# Editing a nanobody against a winged helix regulator

The starting design is a 113-residue nanobody set against a winged helix family transcriptional regulator from Paenibacillus protaetiae. Every structure and effect described here comes from computation, with nothing measured.

Target sequence: MTLSIPERRMWKDKDEIILTPTEWTLVRLLMEREGLGVSRDEILSEVWGRFYVGDLKVVDVNIRRIRQKIEDNPSDPQIIETVWGYGYRWKRSAP

Starting nanobody: EVQLVESGGGVVQPGGSLRLSCVASRITDSESIHAWYRQTPGNQRDWLATIDYDGTTHYADSVKGRFTVSRDNAKNTVYLQMNSLRPEDTALYYCRDLIDGYWGQGTLVTVSS

A model of the two together, with the target as the first chain:
Amino acid sequence: MTLSIPERRMWKDKDEIILTPTEWTLVRLLMEREGLGVSRDEILSEVWGRFYVGDLKVVDVNIRRIRQKIEDNPSDPQIIETVWGYGYRWKRSAP
Amino acid sequence: EVQLVESGGGVVQPGGSLRLSCVASRITDSESIHAWYRQTPGNQRDWLATIDYDGTTHYADSVKGRFTVSRDNAKNTVYLQMNSLRPEDTALYYCRDLIDGYWGQGTLVTVSS
């Protein structure tokens, strides 16, 4: 996985992964916290705004869509892990 | 890509009213949620109001009772009715698609005597 932060672009090897603005912000947030779980509430506040009061489904829908774009098998994710009862985590890369 | 175009901004006196419009290229998805934000120089965009596909609305405390979000699906348009405007409401107002996160270009509202 390769990111260009100034361009807001992402690649898997040579293939560009087209992300929506929300998907990009979410990927960046999780990667910045690589290896650490990020709660649904923290994701909501960071991506949709500190005072946002709305449906939490915006988080889960976007995670599902990102997994469909970047995981080899979205049903068995190896990049974005679910932290059950809490939120999501960008899995730390093996050396 | 969803296109969003805001309009209706302008200069208004304190206590006045404005209605902002946001024309979207598509409002047909059962997951469609639209929101209004505003931004002052040097600050983050602040969430103001949301309307989802079934018409459920939510408001930030700072605008509750003064602002009303609504939608006309036949025109693919989301509105923000702003009443009892104050100088602190002066900002660039943005429409946003909350699922995909696309923004409009913004429309400027200035509340000044």

Residues are numbered sequentially along each chain, not by an antibody scheme.

The binder's CDR3 lies across the site. Its backbone from L98 to G101 hydrogen bonds to the target's T20, T22, W48 and N62. Binder L98 rests against target W48 and Y52, I99 against target V58 and V61, and Y102 against target P21. Binder D100 forms a salt bridge with target R65, while E31 in CDR1 pairs with the target's R64 and R65.

Binder R96 and Y37 hydrogen bond to the backbone of target V47 and W48, respectively, and framework residue W47 covers the target's F51, Y52 and V53.

## I33Y

What does I33Y do to binding? It is predicted to enhance it.

In CDR1, the isoleucine only grazes the target's K57 and V58. Tyrosine lies against target D55 and V58 and hydrogen bonds to D55. Its longer ring and polar tip probably suit a patch that is part greasy and part charged. The edit is carried forward.

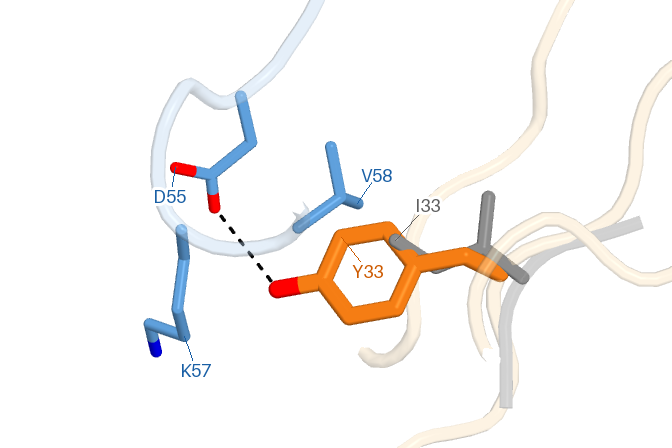
I33Y beside target D55, K57 and V58, with the old side chain gray, the new one orange and target residues blue. Throughout, dashed lines are the polar contacts of just the one model drawn; some don't hold up in repeat predictions, and the text doesn't count them.

## H58K

Would H58K compromise the hold on the target? Yes, the predicted hold is weaker.

This CDR2 histidine sits against the target's V53 and G54, which lysine hardly reaches. Binder Y33 also loses its contacts with target D55. A flat ring may cover this loop better than a flexible, charged chain. H58 stays.

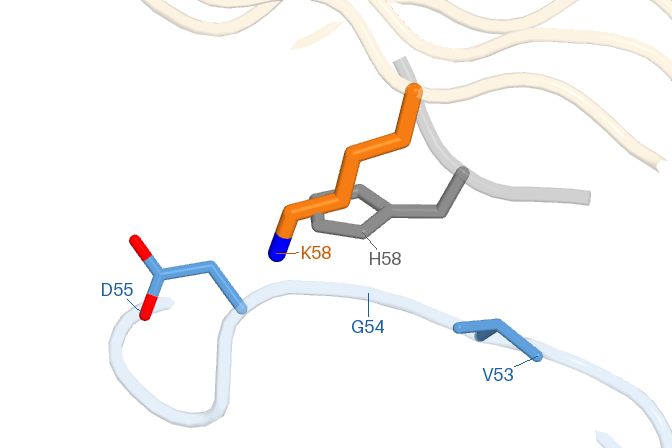
H58K with target V53, G54 and D55.

## D52Y/D100T

Does D52Y/D100T strengthen binding? No, modelled binding stays about the same.

In CDR2, tyrosine replaces a negative charge close to target D55, lying against the target's G54 and D55 and bonding to the D55 backbone. In CDR3, threonine keeps the backbone bonds but gives up the salt bridge to target R65. Binder E31 also loses that arginine, and binder Y37 its bond to target W48. Gains and losses may cancel, and neither edit is kept.

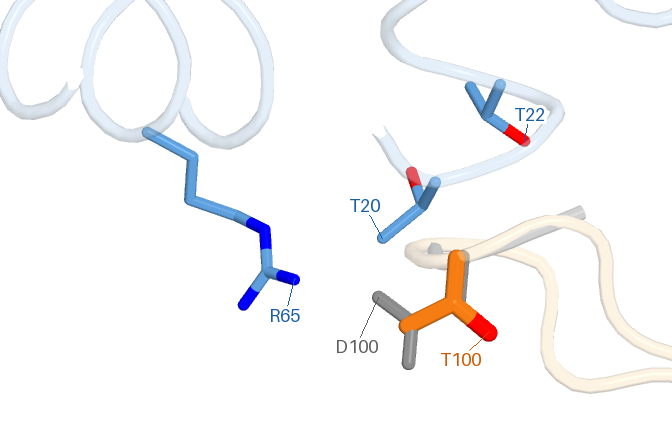
D100T with target T20, T22 and R65.

## G101F/Y102F

Does G101F/Y102F retain less affinity than the best design so far? Yes, it is predicted to retain far less.

Before the edits, binder G101 bonds through its backbone to target T22, and Y102 leans on target P21. Afterward the nanobody cannot be placed reliably. A bulky ring in place of glycine could distort CDR3, though the loss of the tyrosine hydroxyl is not tested separately. Both edits are dropped.

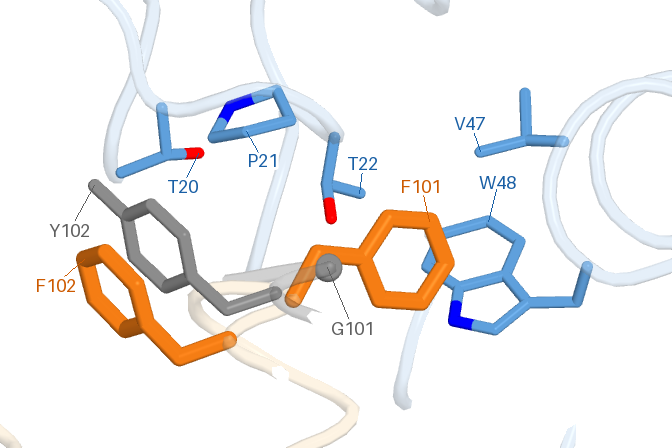
G101F/Y102F with target T20, P21, T22, V47 and W48.

## Y102L

What affinity change is expected for Y102L? A decrease.

Leucine touches the target's P21 just as tyrosine does, so the contacts alone do not explain the result. Aromatic rings often stack well on proline, which a branched side chain may fail to match. Y102 remains.

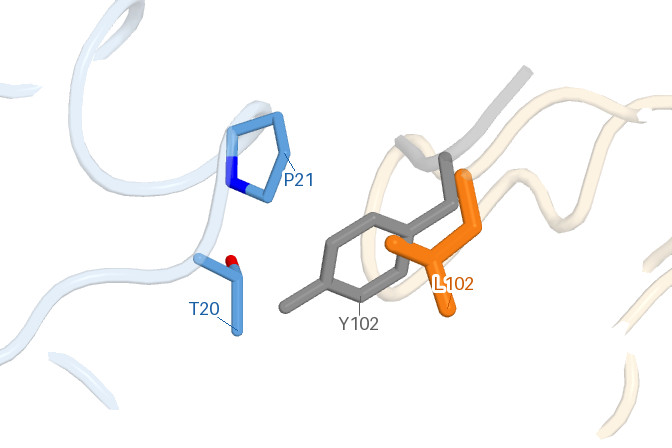
Y102L with target T20 and P21.

## Y53W/G101S

How does Y53W/G101S affect binding? Computed binding falls sharply.

Binder Y53 in CDR2 merely brushes target K57, while G101 belongs to the backbone stretch that grips target T22. With both edited, no dependable binding arrangement emerges. Even serine may be too much where glycine sits, but the larger tryptophan could also be responsible. The pair is set aside.

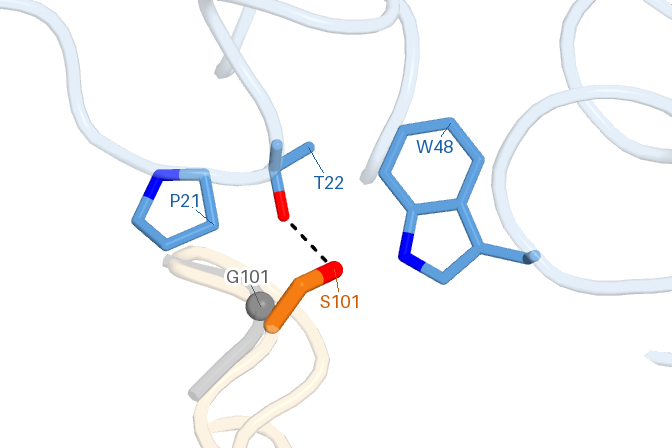
G101S with target P21, T22 and W48.

## D52S/D100E

Would D52S/D100E loosen the binder's grip? Unlikely; the grip is predicted to tighten.

Serine removes the like charge beside target D55 and makes only light contact there. Glutamate preserves the backbone bonds to target T20 and T22 and the salt bridge to target R65. Binder I99 now also reaches that arginine, although Y33 loses its hydrogen bond to target D55.

Relief of repulsion and a longer acidic side chain are both plausible causes, and this step cannot separate them. Both edits join I33Y in the best design so far.

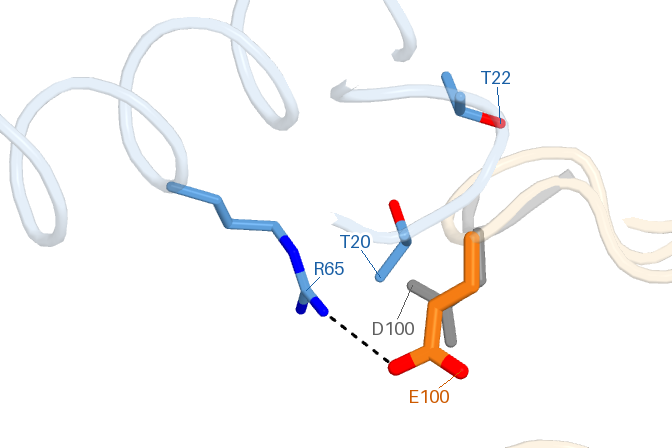
D100E with target T20, T22 and R65.

## S52R

Does S52R make binding stronger? No, predicted binding gets weaker.

Arginine turns serine's light touch on target D55 into a salt bridge, so the contacts do not account for the decline. The cost of confining a long side chain and stripping water from its charge may outweigh the pairing. S52 is retained.

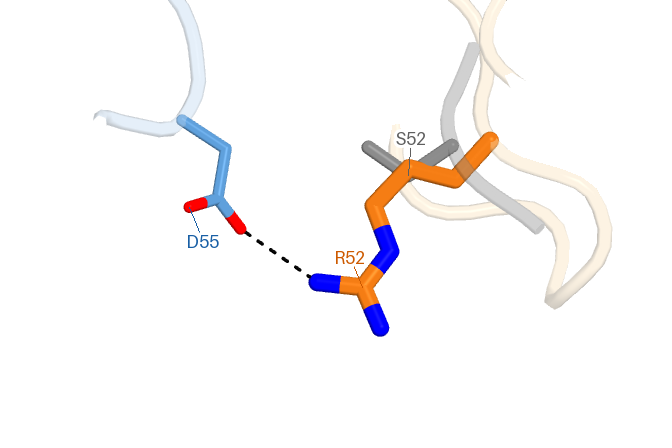
S52R with target D55.

## E31Y

Does E31Y leave less affinity than the best design so far has? Yes, the computed affinity is lower.

The CDR1 glutamate rests on target V61 and pairs with the target's R64 and R65. Tyrosine only skims target K57 and V61. Binder D29 picks up a salt bridge to target R65, and Y33 regains its bond to target D55, but these apparently do not replace an acid at position 31. E31 stays.

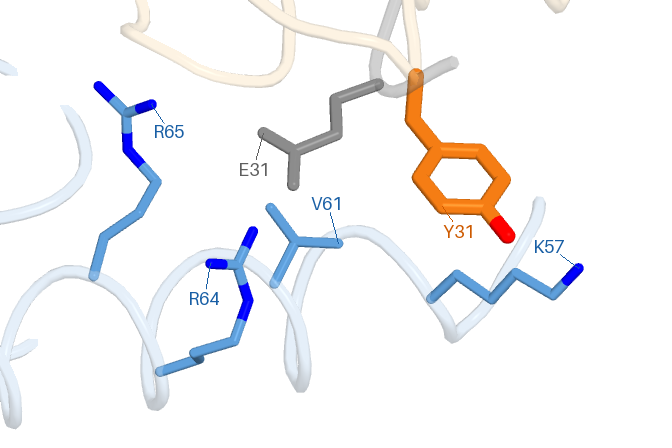
E31Y with target K57, V61, R64 and R65.

## R96P/I99L

What is the expected affinity change for R96P/I99L? A large decrease.

Binder R96 bonds to the backbone of target V47. Binder I99 fits against target V58, V61 and R65, with backbone bonds to target T22 and N62. The edited nanobody finds no convincing placement. Proline cannot donate arginine's hydrogen bond and restricts the base of CDR3, while leucine branches differently from isoleucine. Either could matter, and neither is kept.

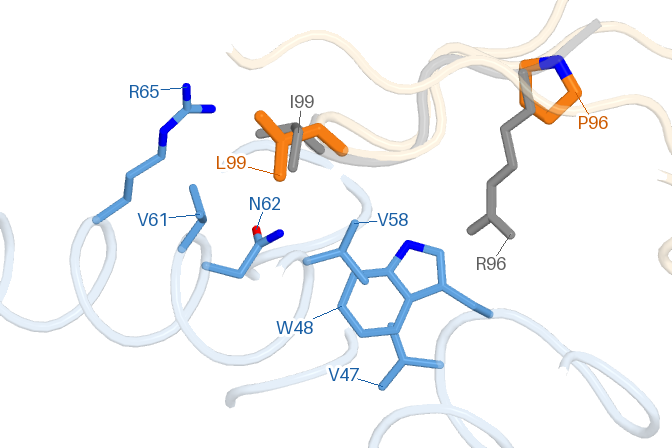
R96P/I99L with target V47, W48, V58, V61, N62 and R65.

## E31R

What follows for binding from E31R? A steep predicted reduction.

Glutamate's contacts with target V61, R64 and R65 disappear, and arginine makes no lasting contact of its own. It brings positive charge to an already positive patch. Repulsion would explain why it fares worse than neutral tyrosine at the same position. The glutamate remains.

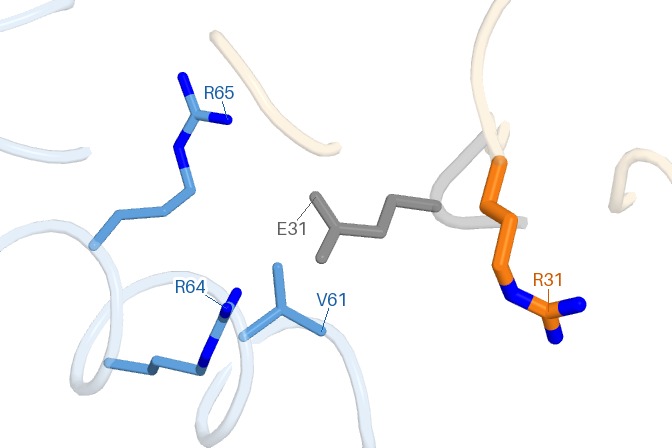
E31R with target V61, R64 and R65.

## L98G/G101D

Would L98G/G101D compromise the hold? Yes, severely, according to the prediction.

Binder L98 nestles against the target's W48 and Y52, and G101 bonds to target T22. The variant has no trustworthy position on the target. One edit strips away a hydrophobic side chain, and the other adds bulk and charge where there was none. Their shares in the loss are unknown, and both are discarded.

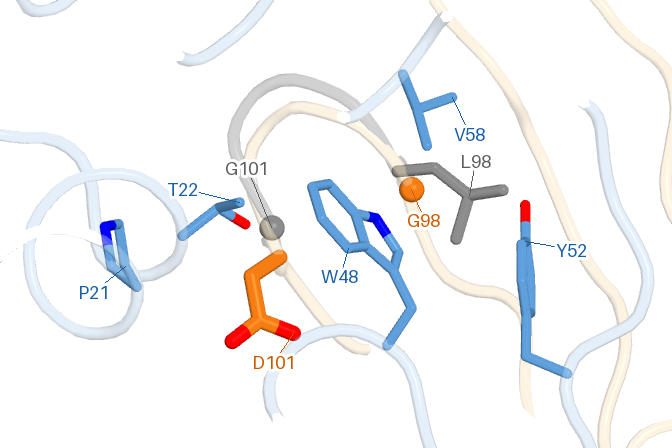
L98G/G101D with target P21, T22, W48, Y52 and V58.

## E100Y

Does E100Y strengthen binding? No, it is expected to stay about the same.

Tyrosine keeps the backbone bonds to target T20 and T22, and lies against target R65 instead of forming a salt bridge. Elsewhere, binder D46 pairs with target R50, H58 reaches target D55 and L98 reaches target V58. The charge at position 100 therefore seems replaceable when other contacts compensate. The best design so far keeps E100.

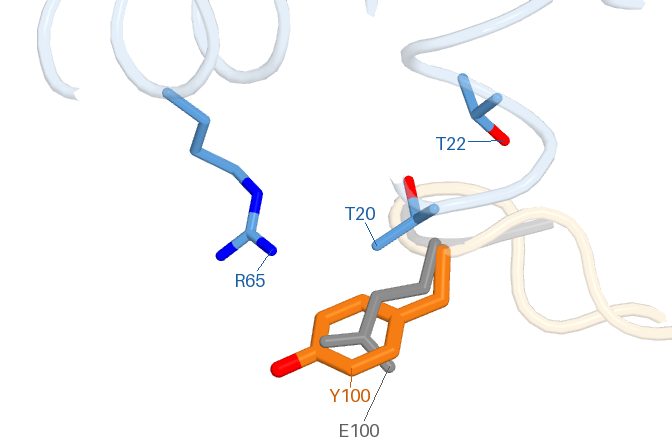
E100Y with target T20, T22 and R65.

## Y33F/L98H

Does Y33F/L98H retain less affinity than the best design so far? Yes, much less is predicted.

Phenylalanine still covers target D55 and V58 and adds target K57, which binder Y53 also engages. Histidine stays against the target's W48 and Y52 and adds a hydrogen bond to the latter. However, binder Y37, R96 and I99 lose their bonds to target W48, V47 and T22, respectively. A polar ring at position 98 may unsettle CDR3, though Y33F could contribute. Neither edit is adopted.

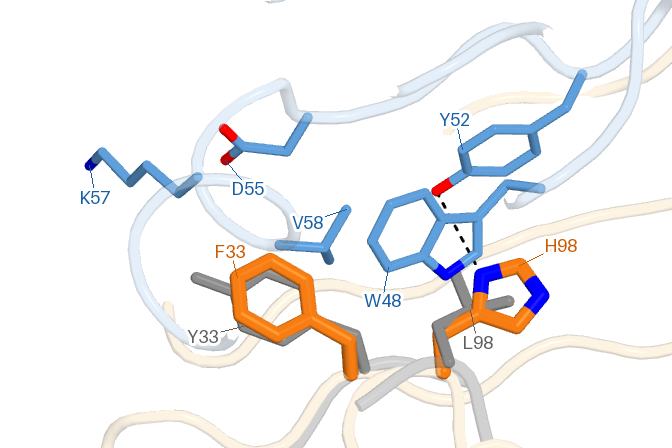
Y33F/L98H with target W48, Y52, D55, K57 and V58.

## Y33D/R96F

What affinity change is expected from Y33D/R96F? A large drop.

Binder Y33 covers target D55 and V58, and R96 bonds to the target's V47 backbone. After the edits, the complex is too uncertain to read contacts from. Aspartate would put a like charge near target D55, and phenylalanine cannot supply arginine's hydrogen bond. Both may hurt, and both are left behind.

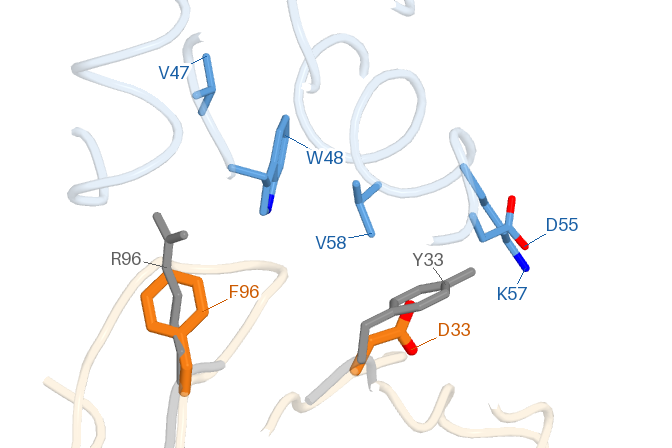
Y33D/R96F with target V47, W48, D55, K57 and V58.

## Y53W/L98N

What does Y53W/L98N mean for binding? Modelled binding is greatly reduced.

Tryptophan loses tyrosine's faint contact with target K57. Asparagine keeps leucine's contacts with the target's W48 and Y52 and hydrogen bonds to that tyrosine. Binder Y33 regains its bond to target D55, but R96 lets go of target V47 and I99 of target R65. As with histidine, a polar residue at position 98 may suit the aromatic patch poorly, although Y53W clouds the comparison. The pair is not kept.

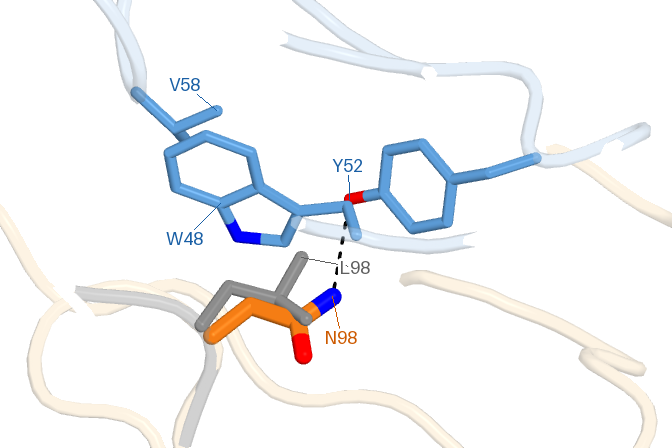
L98N with target W48, Y52 and V58.

## Y53N

Would Y53N weaken the hold on the target? Unlikely; the predicted hold is about the same.

Tyrosine only just reaches target K57, and asparagine has no consistent target contact. The ring thus appears to add little to the interface, though this does not show that a larger one would fit. Y53 stays.

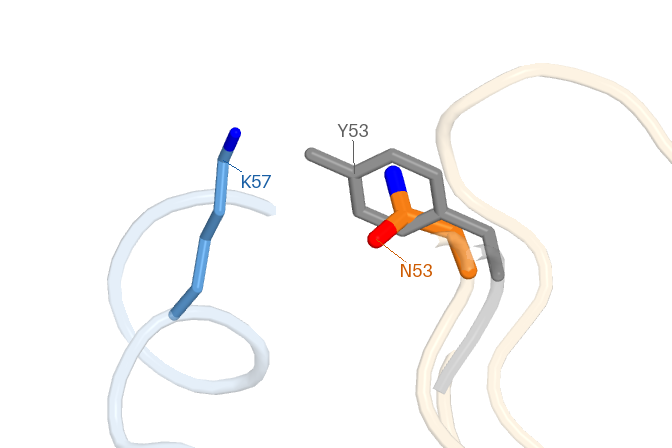
Y53N with target K57.

## H58G/E100D

Does H58G/E100D strengthen binding? No, computed binding weakens.

Glycine gives up histidine's contact with target G54. Aspartate retains the backbone bonds and the salt bridge to target R65. Binder R96 loses its bond to target V47, while Y33 recovers its bond to target D55. Losing the histidine ring would fit the H58K result, but the shorter acid may also play a part. Neither edit is carried forward.

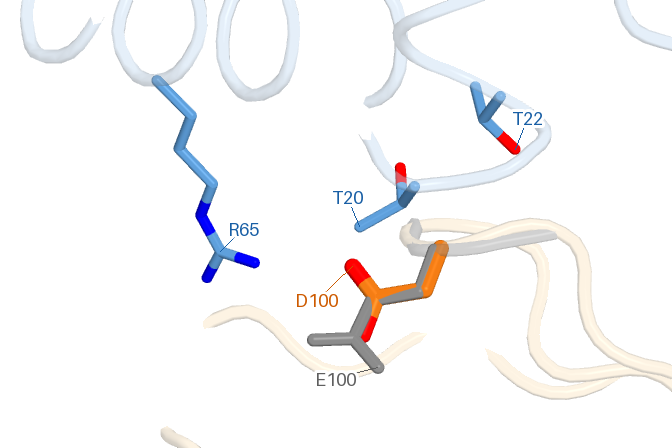
E100D with target T20, T22 and R65.

## T50S

Does T50S retain less affinity than the best design so far? No, it is predicted to hold more.

This CDR2 threonine lightly touches the target's Y52, whereas serine lightly touches target G54. So small a change in contacts does not explain the gain. Removing a methyl group may let neighboring residues settle against the target loop. The edit is kept.

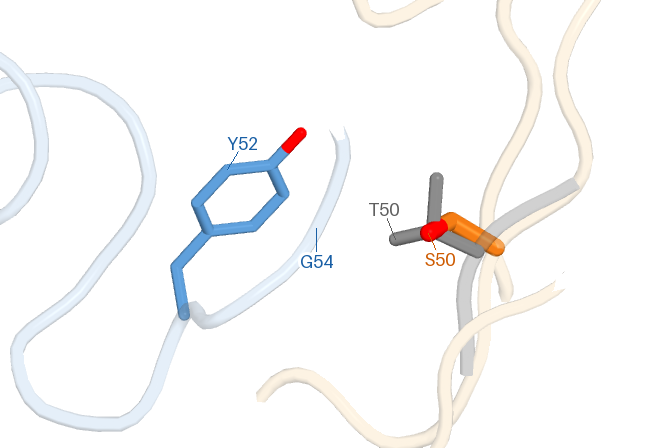
T50S with target Y52 and G54.

## The resulting design

The best design overall is I33Y/T50S/D52S/D100E. It is predicted to bind far better than the starting design, with a confidently modelled interface.

Final nanobody: EVQLVESGGGVVQPGGSLRLSCVASRITDSESYHAWYRQTPGNQRDWLASISYDGTTHYADSVKGRFTVSRDNAKNTVYLQMNSLRPEDTALYYCRDLIEGYWGQGTLVTVSS

The original CDR3 contacts persist. Binder Y33 lies against target D55 and V58, S52 hydrogen bonds to target D55, and H58 covers target G54 and D55.

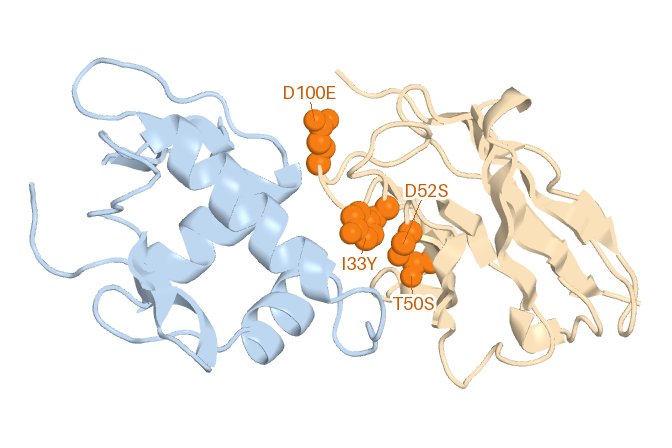
The final complex, with the target pale blue, the binder pale orange and side chains that differ from the start as orange spheres.

## What this target wants from a binder

The predictions favor a CDR3 whose backbone bonds to the target's T20, T22, W48 and N62. Around it, they favor hydrophobic binder residues L98 and I99, glycine at 101, and R96 reaching the backbone of target V47. These four positions change only in paired edits, so their individual importance is inferred. Tyrosine at binder position 102 is preferred to leucine against target P21.

Facing the target's R64 and R65, the predictions favor an acid at binder position 31 and strongly disfavor arginine. Position 100 is more forgiving, with glutamate and tyrosine faring alike.

Along the target's stretch from F51 to V58, they favor binder Y33, H58 and small, neutral serines at 50 and 52. Framework residues Y37 and W47 also contact the target but are never edited, while Y53 appears peripheral.

The things to avoid, on these predictions, are like charges facing each other, added bulk at binder position 101, and polar replacements for L98. A new salt bridge or hydrogen bond is not enough to justify an edit, as arginine at binder position 52 illustrates.